# Designing a helical minibinder against RsfS

## The surface under the binder

The binder covered a face of the target where greasy and acidic side chains sat close together: two tryptophans, a tyrosine, leucines and a methionine, with aspartates and glutamates among them. The target was the ribosomal silencing factor RsfS from Gammaproteobacteria, in a sequence that may be only one domain of the protein. RsfS is known for binding the large ribosomal subunit and keeping it from joining the small one. The binder was a helical minibinder of 89 residues. Every structure and every outcome on this page was computed; nothing was measured in an assay.

Target sequence: MLREELKDFLADKADDMKAENIQIINVEGKSNVTDFMIVCTGTSKRHVASIAEHASEEVKKMGMDPLAMDGEEQGEWVILDMGTSMLHVMQEEQRELYQLEKLWG

Starting design: MSIEESLRKLLDAALEKNAEQAANIAYVIYQKAGFEEFKELAKIALSKKDKKVLKGLKKALEKIKKRANEEEKKVLEELIKEAEEALGQ

Backbone model:
Amino acid sequence: MLREELKDFLADKADDMKAENIQIINVEGKSNVTDFMIVCTGTSKRHVASIAEHASEEVKKMGMDPLAMDGEEQGEWVILDMGTSMLHVMQEEQRELYQLEKLWG
Amino acid sequence: MSIEESLRKLLDAALEKNAEQAANIAYVIYQKAGFEEFKELAKIALSKKDKKVLKGLKKALEKIKKRANEEEKKVLEELIKEAEEALGQ
Repeated sequence: MLREELKDFLADKADDMKAENIQIINVEGKSNVTDFMIVCTGTSKRHVASIAEHASEEVKKMGMDPLAMDGEEQGEWVILDMGTSMLHVMQEEQRELYQLEKLWG
Repeated sequence: MSIEESLRKLLDAALEKNAEQAANIAYVIYQKAGFEEFKELAKIALSKKDKKVLKGLKKALEKIKKRANEEEKKVLEELIKEAEEALGQ
């Protein structure tokens, strides 16, 4: 899967789980380690974890292997690192506190 | 405010709040600014000698080590040891 397709795939899988406020941020040339960030919001610890778990399972079905998935147990902010794209699933509190999308603005 | 100052503020806030969020913010700093910038921020955090900060920093160093190359891993291992020594005192 091309990196352009992967970012859209991750956003689609987050949408499957009813993630809110899904944003794809192009950080190519602005980040040292990835090209796209997908930021979205879950409404509870379980919802955040479920969004990330679904996305992880779906990329594995496509024959890809995530580099890492962290934060699933706490469910406040989960990162699924796919290398060229990273999915950030956050509760609203963390989304508002860190405002990651402004970092590359 | 510079991008470096913004990243430092985010890290400070996360280190005060909880170690898992601090690890995630450190990972963002590594992604945004690279290893050398993260390393300088980590050294500043180490110098504070605050046990809460050191616990969060150790988690952050461990997380970044998962993605780091071999040269970076050696430096991260040294920083982890420094954090552990400071916590053990």

In the starting model, helix 1 of the binder lay near the target's Glu93, Tyr98 and Leu103. Helix 2 crossed the middle, running past Gln74, Glu76 and Trp77 towards Val33, Met86 and Trp104. Helix 4 added positive charge beside Asp70 and Asp81. Each trial below was compared with the reference, meaning the best design up to that point.

## Helix 2 and helix 4 beside Asp81

Trial 1 combined two mutations in the binder, tyrosine 27 to glutamine and arginine 67 to lysine. The double variant's grip on the target was predicted to be far looser than before, so the reference stayed. Tyr27 had hydrogen-bonded to the target's Asp81 and rested against Met86. Arg67 had paired its charge with Asp81, touched Val33, and hydrogen-bonded to the backbone of Val33 and Gly83. The variant's model was too uncertain to show what replaced these contacts. One possible reason is that polar glutamine suited greasy Met86 poorly, but the two mutations were not separated.

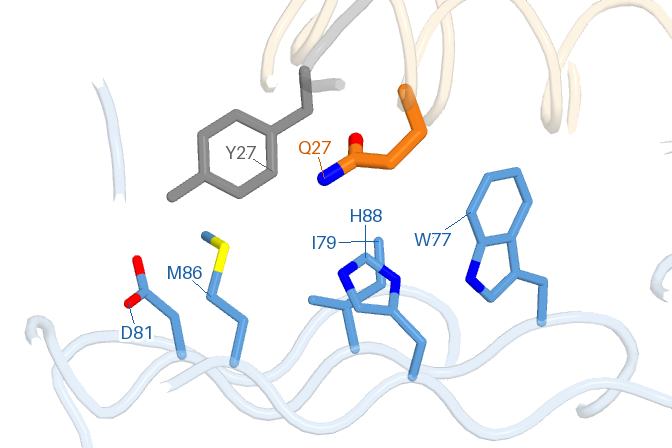
Tyrosine 27 to glutamine in the binder, with the old side chain in gray, the new one in orange and target residues including Asp81 and Met86 in blue. Only one of the repeated predictions is pictured each time, with dashes for its possible hydrogen bonds; the text follows the consensus of the predictions, so the two can differ.

## Helix 1 against Tyr98 and Leu103

Trial 2 carried one mutation, alanine 14 to isoleucine, on helix 1. Predicted binding verdict for alanine 14 to isoleucine in the binder: far worse, with the reference kept. Ala14 had only grazed the target's Tyr98, and the new model gave no dependable view of isoleucine's surroundings. The larger side chain may have crowded the ring.

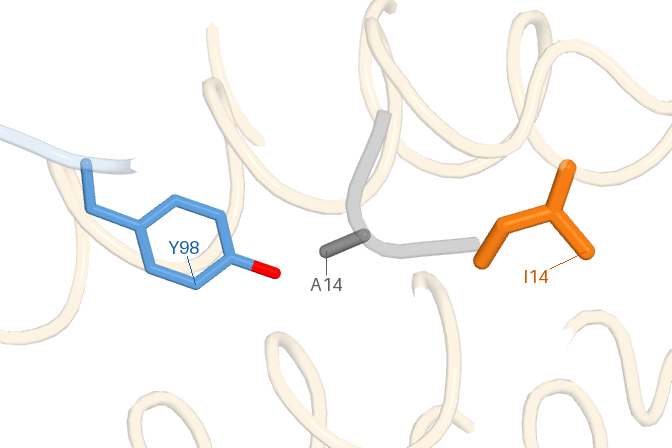
Alanine 14 to isoleucine near the target's Tyr98, with the variant laid onto the earlier design's pose.

Trial 3 tested leucine 10 to tyrosine, also on helix 1. The variant's binding was predicted to underperform the reference, which was retained. Leu10 had made a greasy contact with Tyr98 of the target. Where Tyr10 would sit could not be read with confidence, though a stiff aromatic ring may have been hard to place there.

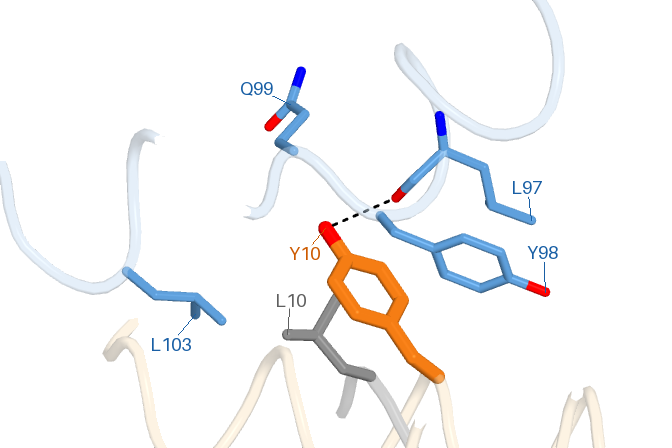
Leucine 10 to tyrosine in the binder, with the target's Leu97, Tyr98, Gln99 and Leu103.

## Helix 2 across Gln74, Trp77 and Trp104

Trial 4 paired glutamate 20 to leucine, at the start of helix 2, with arginine 67 to aspartate on helix 4. The double variant's grip on the target was predicted to be looser than before, and the reference did not change. Glu20 had rested on the target's Gln74, while Arg67 had held Asp81 and the Val33 region. No trustworthy set of new contacts emerged. Aspartate at 67 would have put a negative charge where a positive one had faced Asp81, a likely source of repulsion, but the share due to leucine 20 is unknown.

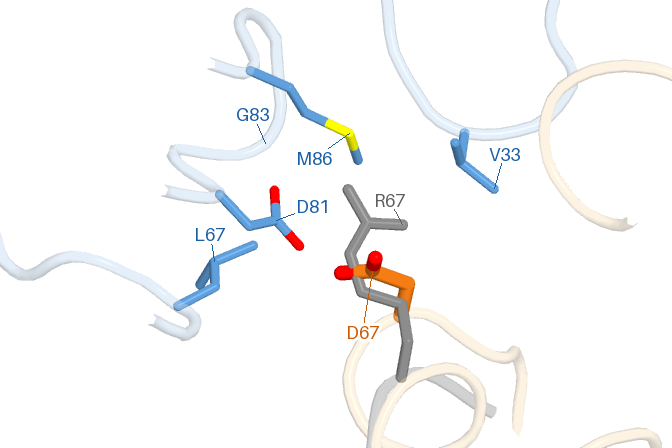
Arginine 67 to aspartate in the binder, near the target's Val33, Asp81, Gly83 and Met86.

Trial 5 made the mutation valine 28 to leucine, midway along helix 2. Predicted binding verdict for valine 28 to leucine in the binder: worsened, so the reference stood. Val28 had nestled against the target's Trp77, Leu100 and Trp104. Leucine is just as greasy but slightly larger, and may have fitted less well; the unsettled model could not confirm this.

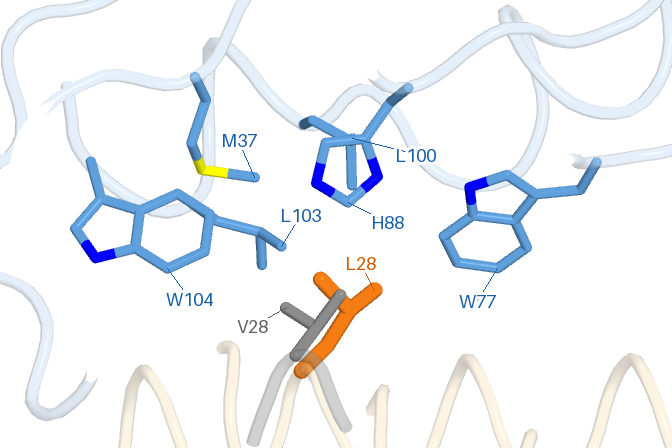
Valine 28 to leucine in the binder, with the target's Trp77, Leu100 and Trp104 among the residues drawn.

Trial 6 joined glutamine 21 to methionine with alanine 33 to phenylalanine, both on helix 2. The double variant's binding to the target was predicted to underperform the reference, which remained in place. Gln21 had hydrogen-bonded to the target's Glu76 and Tyr98 and lain against Tyr98; Ala33 had come only lightly near Asn32. The new contacts were not resolved. Methionine could not have replaced glutamine's side-chain hydrogen bonds, a plausible cost, although phenylalanine 33 may also have contributed.

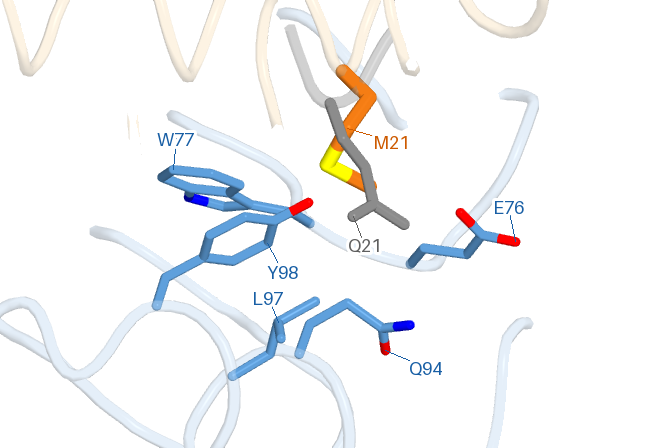
Glutamine 21 to methionine in the binder, with the target's Glu76, Trp77, Gln94 and Tyr98.

## Tyr98, Val33 and the greasy middle

Trial 7 returned to helix 1 with alanine 14 to glycine. The variant's grip on the target was predicted to be tighter than before, and glycine 14 entered the reference. The contact with Tyr98 was as light as it had been with alanine. Elsewhere, the binder's Leu10 gained contact with Leu103 and Lys17 with Leu97, while a backbone hydrogen bond between Gln31 and the target's Asn32 disappeared. Extra room beside Tyr98 may have helped helix 1 settle.

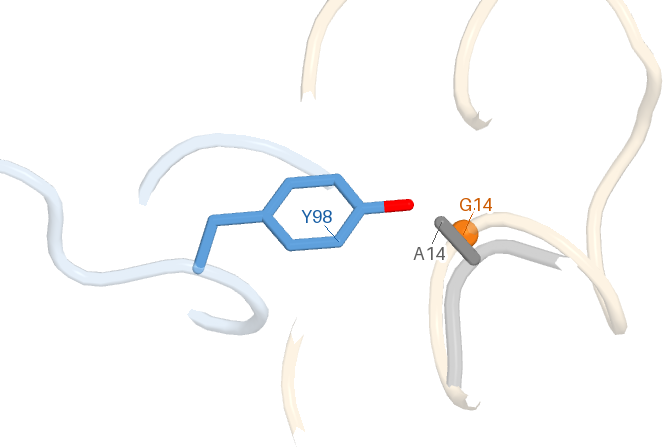
Alanine 14 to glycine in the binder, beside the target's Tyr98.

Trial 8 tested tyrosine 30 to leucine, towards the far end of helix 2. Predicted binding verdict for tyrosine 30 to leucine in the binder: far worse, leaving the reference unchanged. Tyr30 had leaned on the target's Val33. Leucine could still offer a greasy surface, and without a reliable model of its position the contacts did not explain so large a drop.

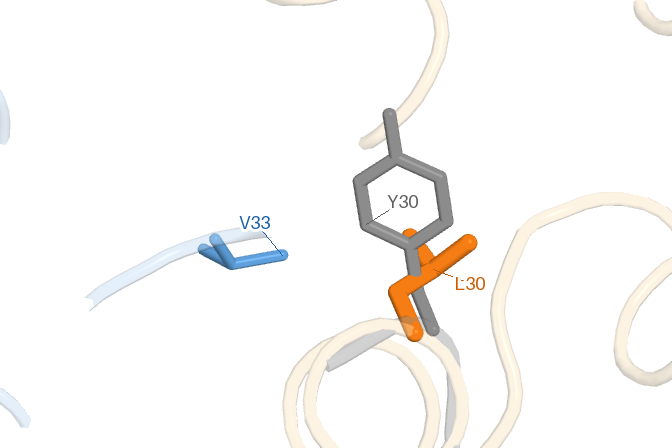
Tyrosine 30 to leucine in the binder, near the target's Val33.

Trial 9 placed two aromatic residues on helix 2, through valine 28 to tyrosine and glutamine 31 to tryptophan. The double variant's binding to the target was predicted to fall far short of the reference, which was kept. Val28 had touched Trp77 and Leu100. Gln31 had made a hydrogen bond from its backbone to Ser31 and rested against Val33 and Met86. The model left the new arrangement unclear; the two larger side chains may have crowded this part of the target, though neither was tested alone.

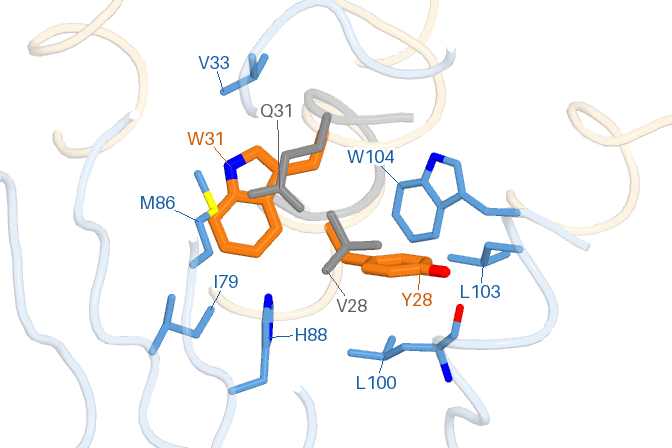
Valine 28 to tyrosine and glutamine 31 to tryptophan, laid onto the earlier design's pose, with target residues including Val33, Met86, Leu100 and Trp104.

## From Trp77 to Leu103

Trial 10 made the mutation isoleucine 25 to methionine on helix 2. The variant's grip on the target was predicted to be tighter than before, and methionine 25 joined the reference. Both side chains lay against Trp77 and Tyr98 of the target. With methionine, the neighbouring Gln21 also rested on Tyr98, and Tyr27 on Asp81. Methionine's flexibility may have let it adapt to the two aromatic rings while staying greasy.

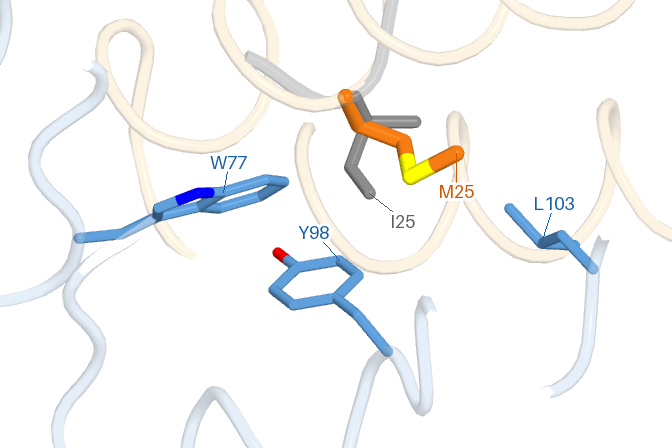
Isoleucine 25 to methionine in the binder, with the target's Trp77, Tyr98 and Leu103.

Trial 11 brought together leucine 10 to arginine on helix 1 and glutamate 20 to serine on helix 2. Predicted binding verdict for the pair in the binder: improved, and both mutations were carried forward. Arg10 kept Leu10's contacts with Tyr98 and Leu103 and added hydrogen bonds to the backbone of Tyr98 and Gln99. Ser20 gave up Glu20's hydrogen bond to the backbone of Gly71 and only skimmed Gly71 and Gln74. Tyr27 lost its contact with Asp81, and Arg67 its hydrogen bond to the backbone of Gly83. Arginine's new polar links may account for the gain, but the pair was never split.

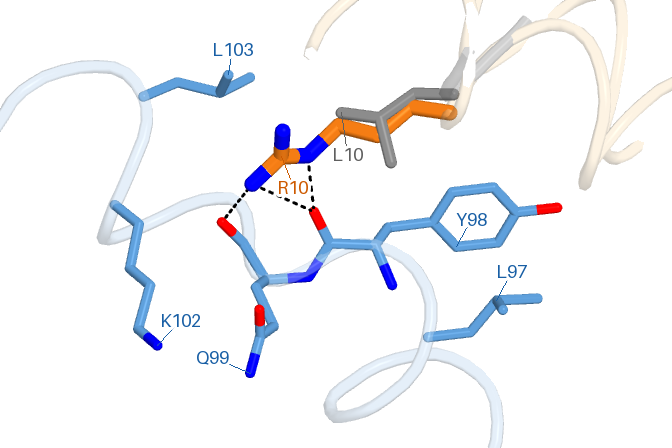
Leucine 10 to arginine in the binder, with the target's Tyr98, Gln99, Lys102 and Leu103.

Trial 12 repeated tyrosine 30 to leucine, now in the updated reference. The variant's binding to the target was predicted to parallel the reference, and tyrosine was kept. Tyr30's contact with Val33 gave way to a faint one with Asn32. The Val33 contact therefore seemed dispensable in this setting, and the contacts do not show why the same mutation had scored so differently in trial 8.

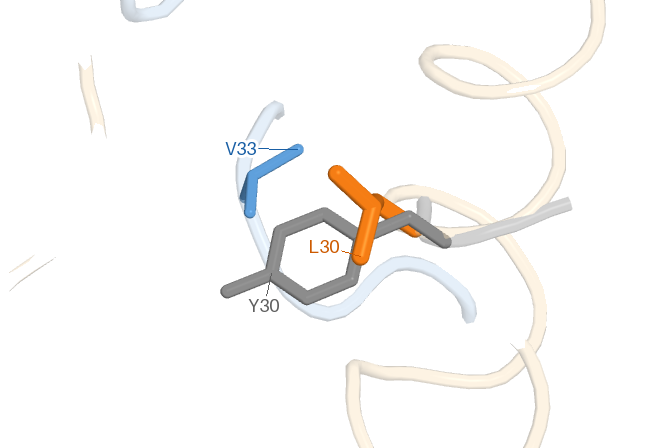
Tyrosine 30 to leucine in the updated binder, near the target's Val33.

Trial 13 tested leucine 7 to proline on helix 1. The variant's grip on the target was predicted to be far looser than before, so the reference held. Leu7 had rested against Leu103; proline 7 had no lasting contact with the target, even though Met25 gained one with Leu100. Proline fits poorly inside helices, so it may have disturbed helix 1 as well as removing a greasy contact.

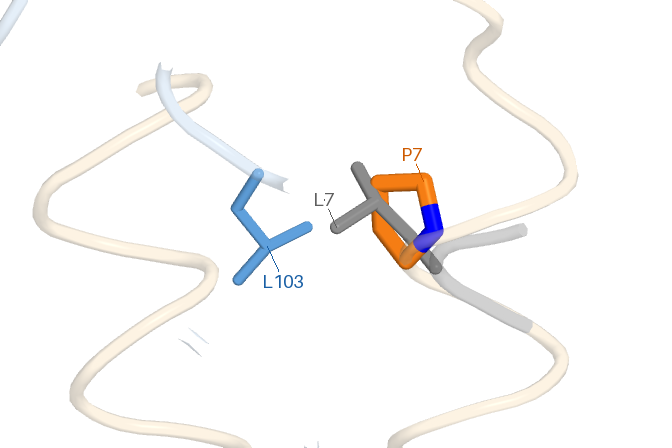
Leucine 7 to proline in the binder, near the target's Leu103.

## Helix 2 and the acidic edge

Trial 14 combined valine 28 to alanine on helix 2 with lysine 63 to arginine on helix 4. Predicted binding verdict for the pair in the binder: worsened, with no change to the reference. Val28 had touched Trp77 and Leu100, whereas Ala28 only brushed Leu100. Arg63 preserved both the contact and the charge pairing that Lys63 had made with Asp70. Met25 gained contact with Leu100 and Lys32 with Leu103, without predicted benefit overall. Alanine's smaller greasy surface is the likelier cause, though the mutations came together.

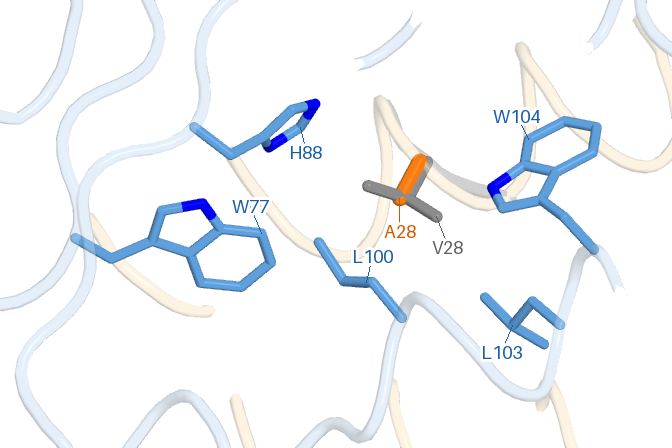
Valine 28 to alanine in the binder, with the target's Trp77, Leu100, Leu103 and Trp104.

Trial 15 made the mutation glutamine 21 to glutamate on helix 2. The variant's binding to the target was predicted to underperform the reference, which stayed as it was. Gln21 had hydrogen-bonded to Glu76 and Tyr98 and lain against Gln94 and Tyr98. Glu21 hydrogen-bonded to Gln94 and Tyr98 and also touched Trp77, but it stood close to the target's Glu76. Repulsion between those two negative charges may have outweighed the new contacts. Arg10 also lost its contact with the Tyr98 side chain.

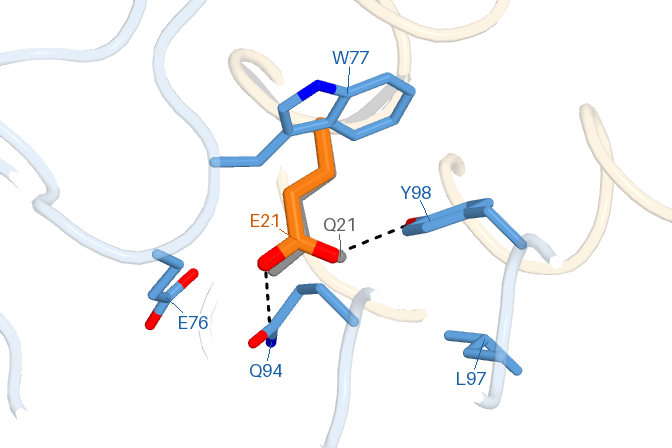
Glutamine 21 to glutamate in the binder, with the target's Glu76, Trp77, Gln94 and Tyr98.

Trial 16 joined asparagine 24 to leucine with glutamine 31 to aspartate, both on helix 2. The double variant's grip on the target was predicted to be far looser than before, and the reference was retained. Leu24 still lay against Trp77 and Ile79 but lost Asn24's hydrogen bond to the backbone of Trp77. Asp31 hydrogen-bonded to Ser31 and to the backbone of Asn32, while Gln31's contacts with Val33 and Met86 vanished. The binder also shifted on the target, and Tyr27 lost its hydrogen bond to Asp81. Leucine's inability to replace asparagine's polar link may have contributed, but the two effects cannot be separated.

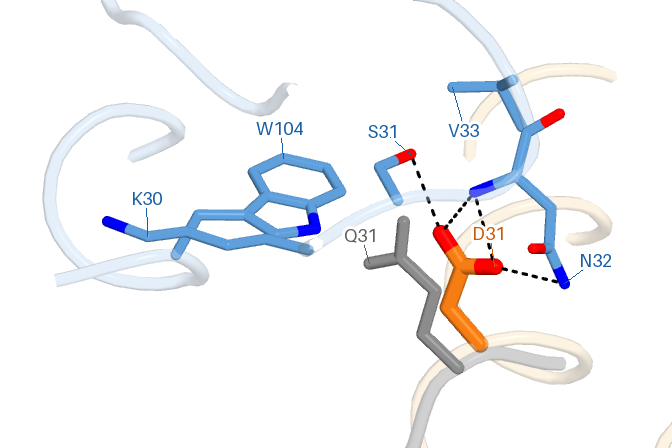
Glutamine 31 to aspartate, with the old binder laid onto the new pose, near the target's Ser31, Asn32, Val33 and Trp104.

## Both ends of the helix 1 and helix 2 face

Trial 17 paired arginine 10 to tryptophan on helix 1 with lysine 63 to arginine on helix 4. Predicted binding verdict for the pair in the binder: steady, so the reference was not replaced. Trp10 lost all of Arg10's contacts with Tyr98, Gln99 and Leu103, while Arg63 again held Asp70. Leu7, Ala13 and Lys17 lost greasy contacts too. In exchange, Met1 touched Gln99 and Leu103 and formed a backbone hydrogen bond with Lys102. These new contacts at the start of the chain may have offset the losses.

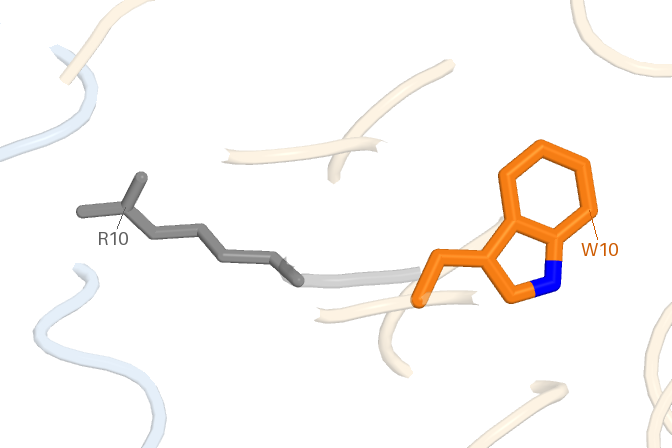
Arginine 10 to tryptophan, with the old binder laid onto the new pose and no target residue close enough to be drawn.

Trial 18 combined glycine 14 to alanine on helix 1 with tyrosine 27 to methionine on helix 2. The double variant's binding to the target was predicted to outperform the reference, and both mutations were adopted. Ala14 now rested against Tyr98, which Gly14 had barely reached. Met27 kept the contact with Met86 but gave up Tyr27's contact with Val33 and hydrogen bond to Asp81. Gln21 moved from Tyr98 to Trp77 for its greasy contact, and Gln31 from Met86 to Thr34. Methionine's greasy match with Met86 may have made up for the lost polar link, but alanine 14 could equally have helped.

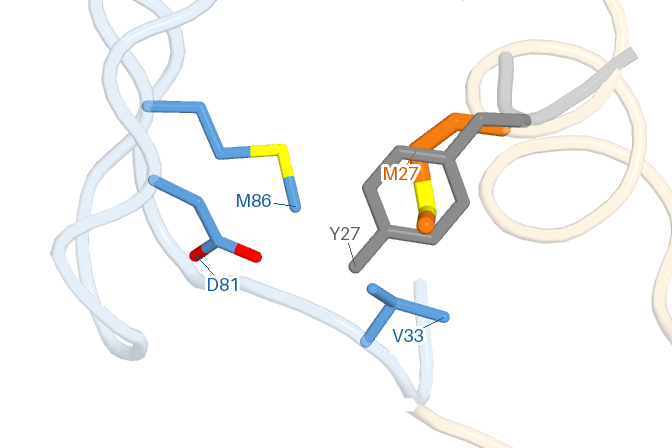
Tyrosine 27 to methionine in the binder, with the target's Val33, Asp81 and Met86.

## The final design

The variant from trial 18 finished as the overall best, and its binding was predicted to be far better than the starting design's. It differed from the start by arginine 10, serine 20, methionine 25 and methionine 27; position 14 was back to its original alanine. Whether it binds in reality is unknown.

Final design: MSIEESLRKRLDAALEKNASQAANMAMVIYQKAGFEEFKELAKIALSKKDKKVLKGLKKALEKIKKRANEEEKKVLEELIKEAEEALGQ

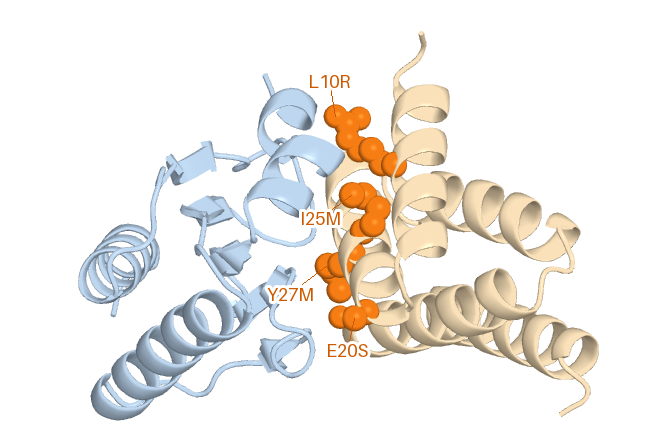
The whole final complex, with the target in pale blue, the binder in pale orange and the side chains that differ from the start as orange spheres.

## What this target wants from a binder

The predictions favored a greasy core on helix 2, edged with well-placed polar and positive groups. At position 28, valine was the preferred size against Trp77 and Leu100: leucine did worse alone, and alanine and tyrosine did worse in pairs. Methionine at 25 suited Trp77 and Tyr98. Methionine at 27 looked suitable beside Met86, though it arrived together with alanine 14.

On helix 1, the predictions favored leucine at 7, with proline to be avoided, and a small residue at 14, where isoleucine fared badly. Arginine at 10 looked useful for reaching the backbone of Tyr98 and Gln99. Its benefit was not separated from that of serine 20, and a variant with tryptophan 10 was predicted to do about as well.

Among the polar positions, neutral glutamine at 21 was preferred near Glu76, where a negative charge is best avoided. Asparagine at 24 and glutamine at 31 also appeared worth keeping, though their replacements were only tested in combinations. Positive charge belonged opposite the target's acids: arginine at 67 facing Asp81, and either lysine or arginine at 63 facing Asp70. The evidence at 67 also came only from pairs. Position 30 stayed ambiguous, since leucine there was predicted to be very costly in one background and neutral in another. A mutation rejected early may therefore deserve a second test once its surroundings have changed.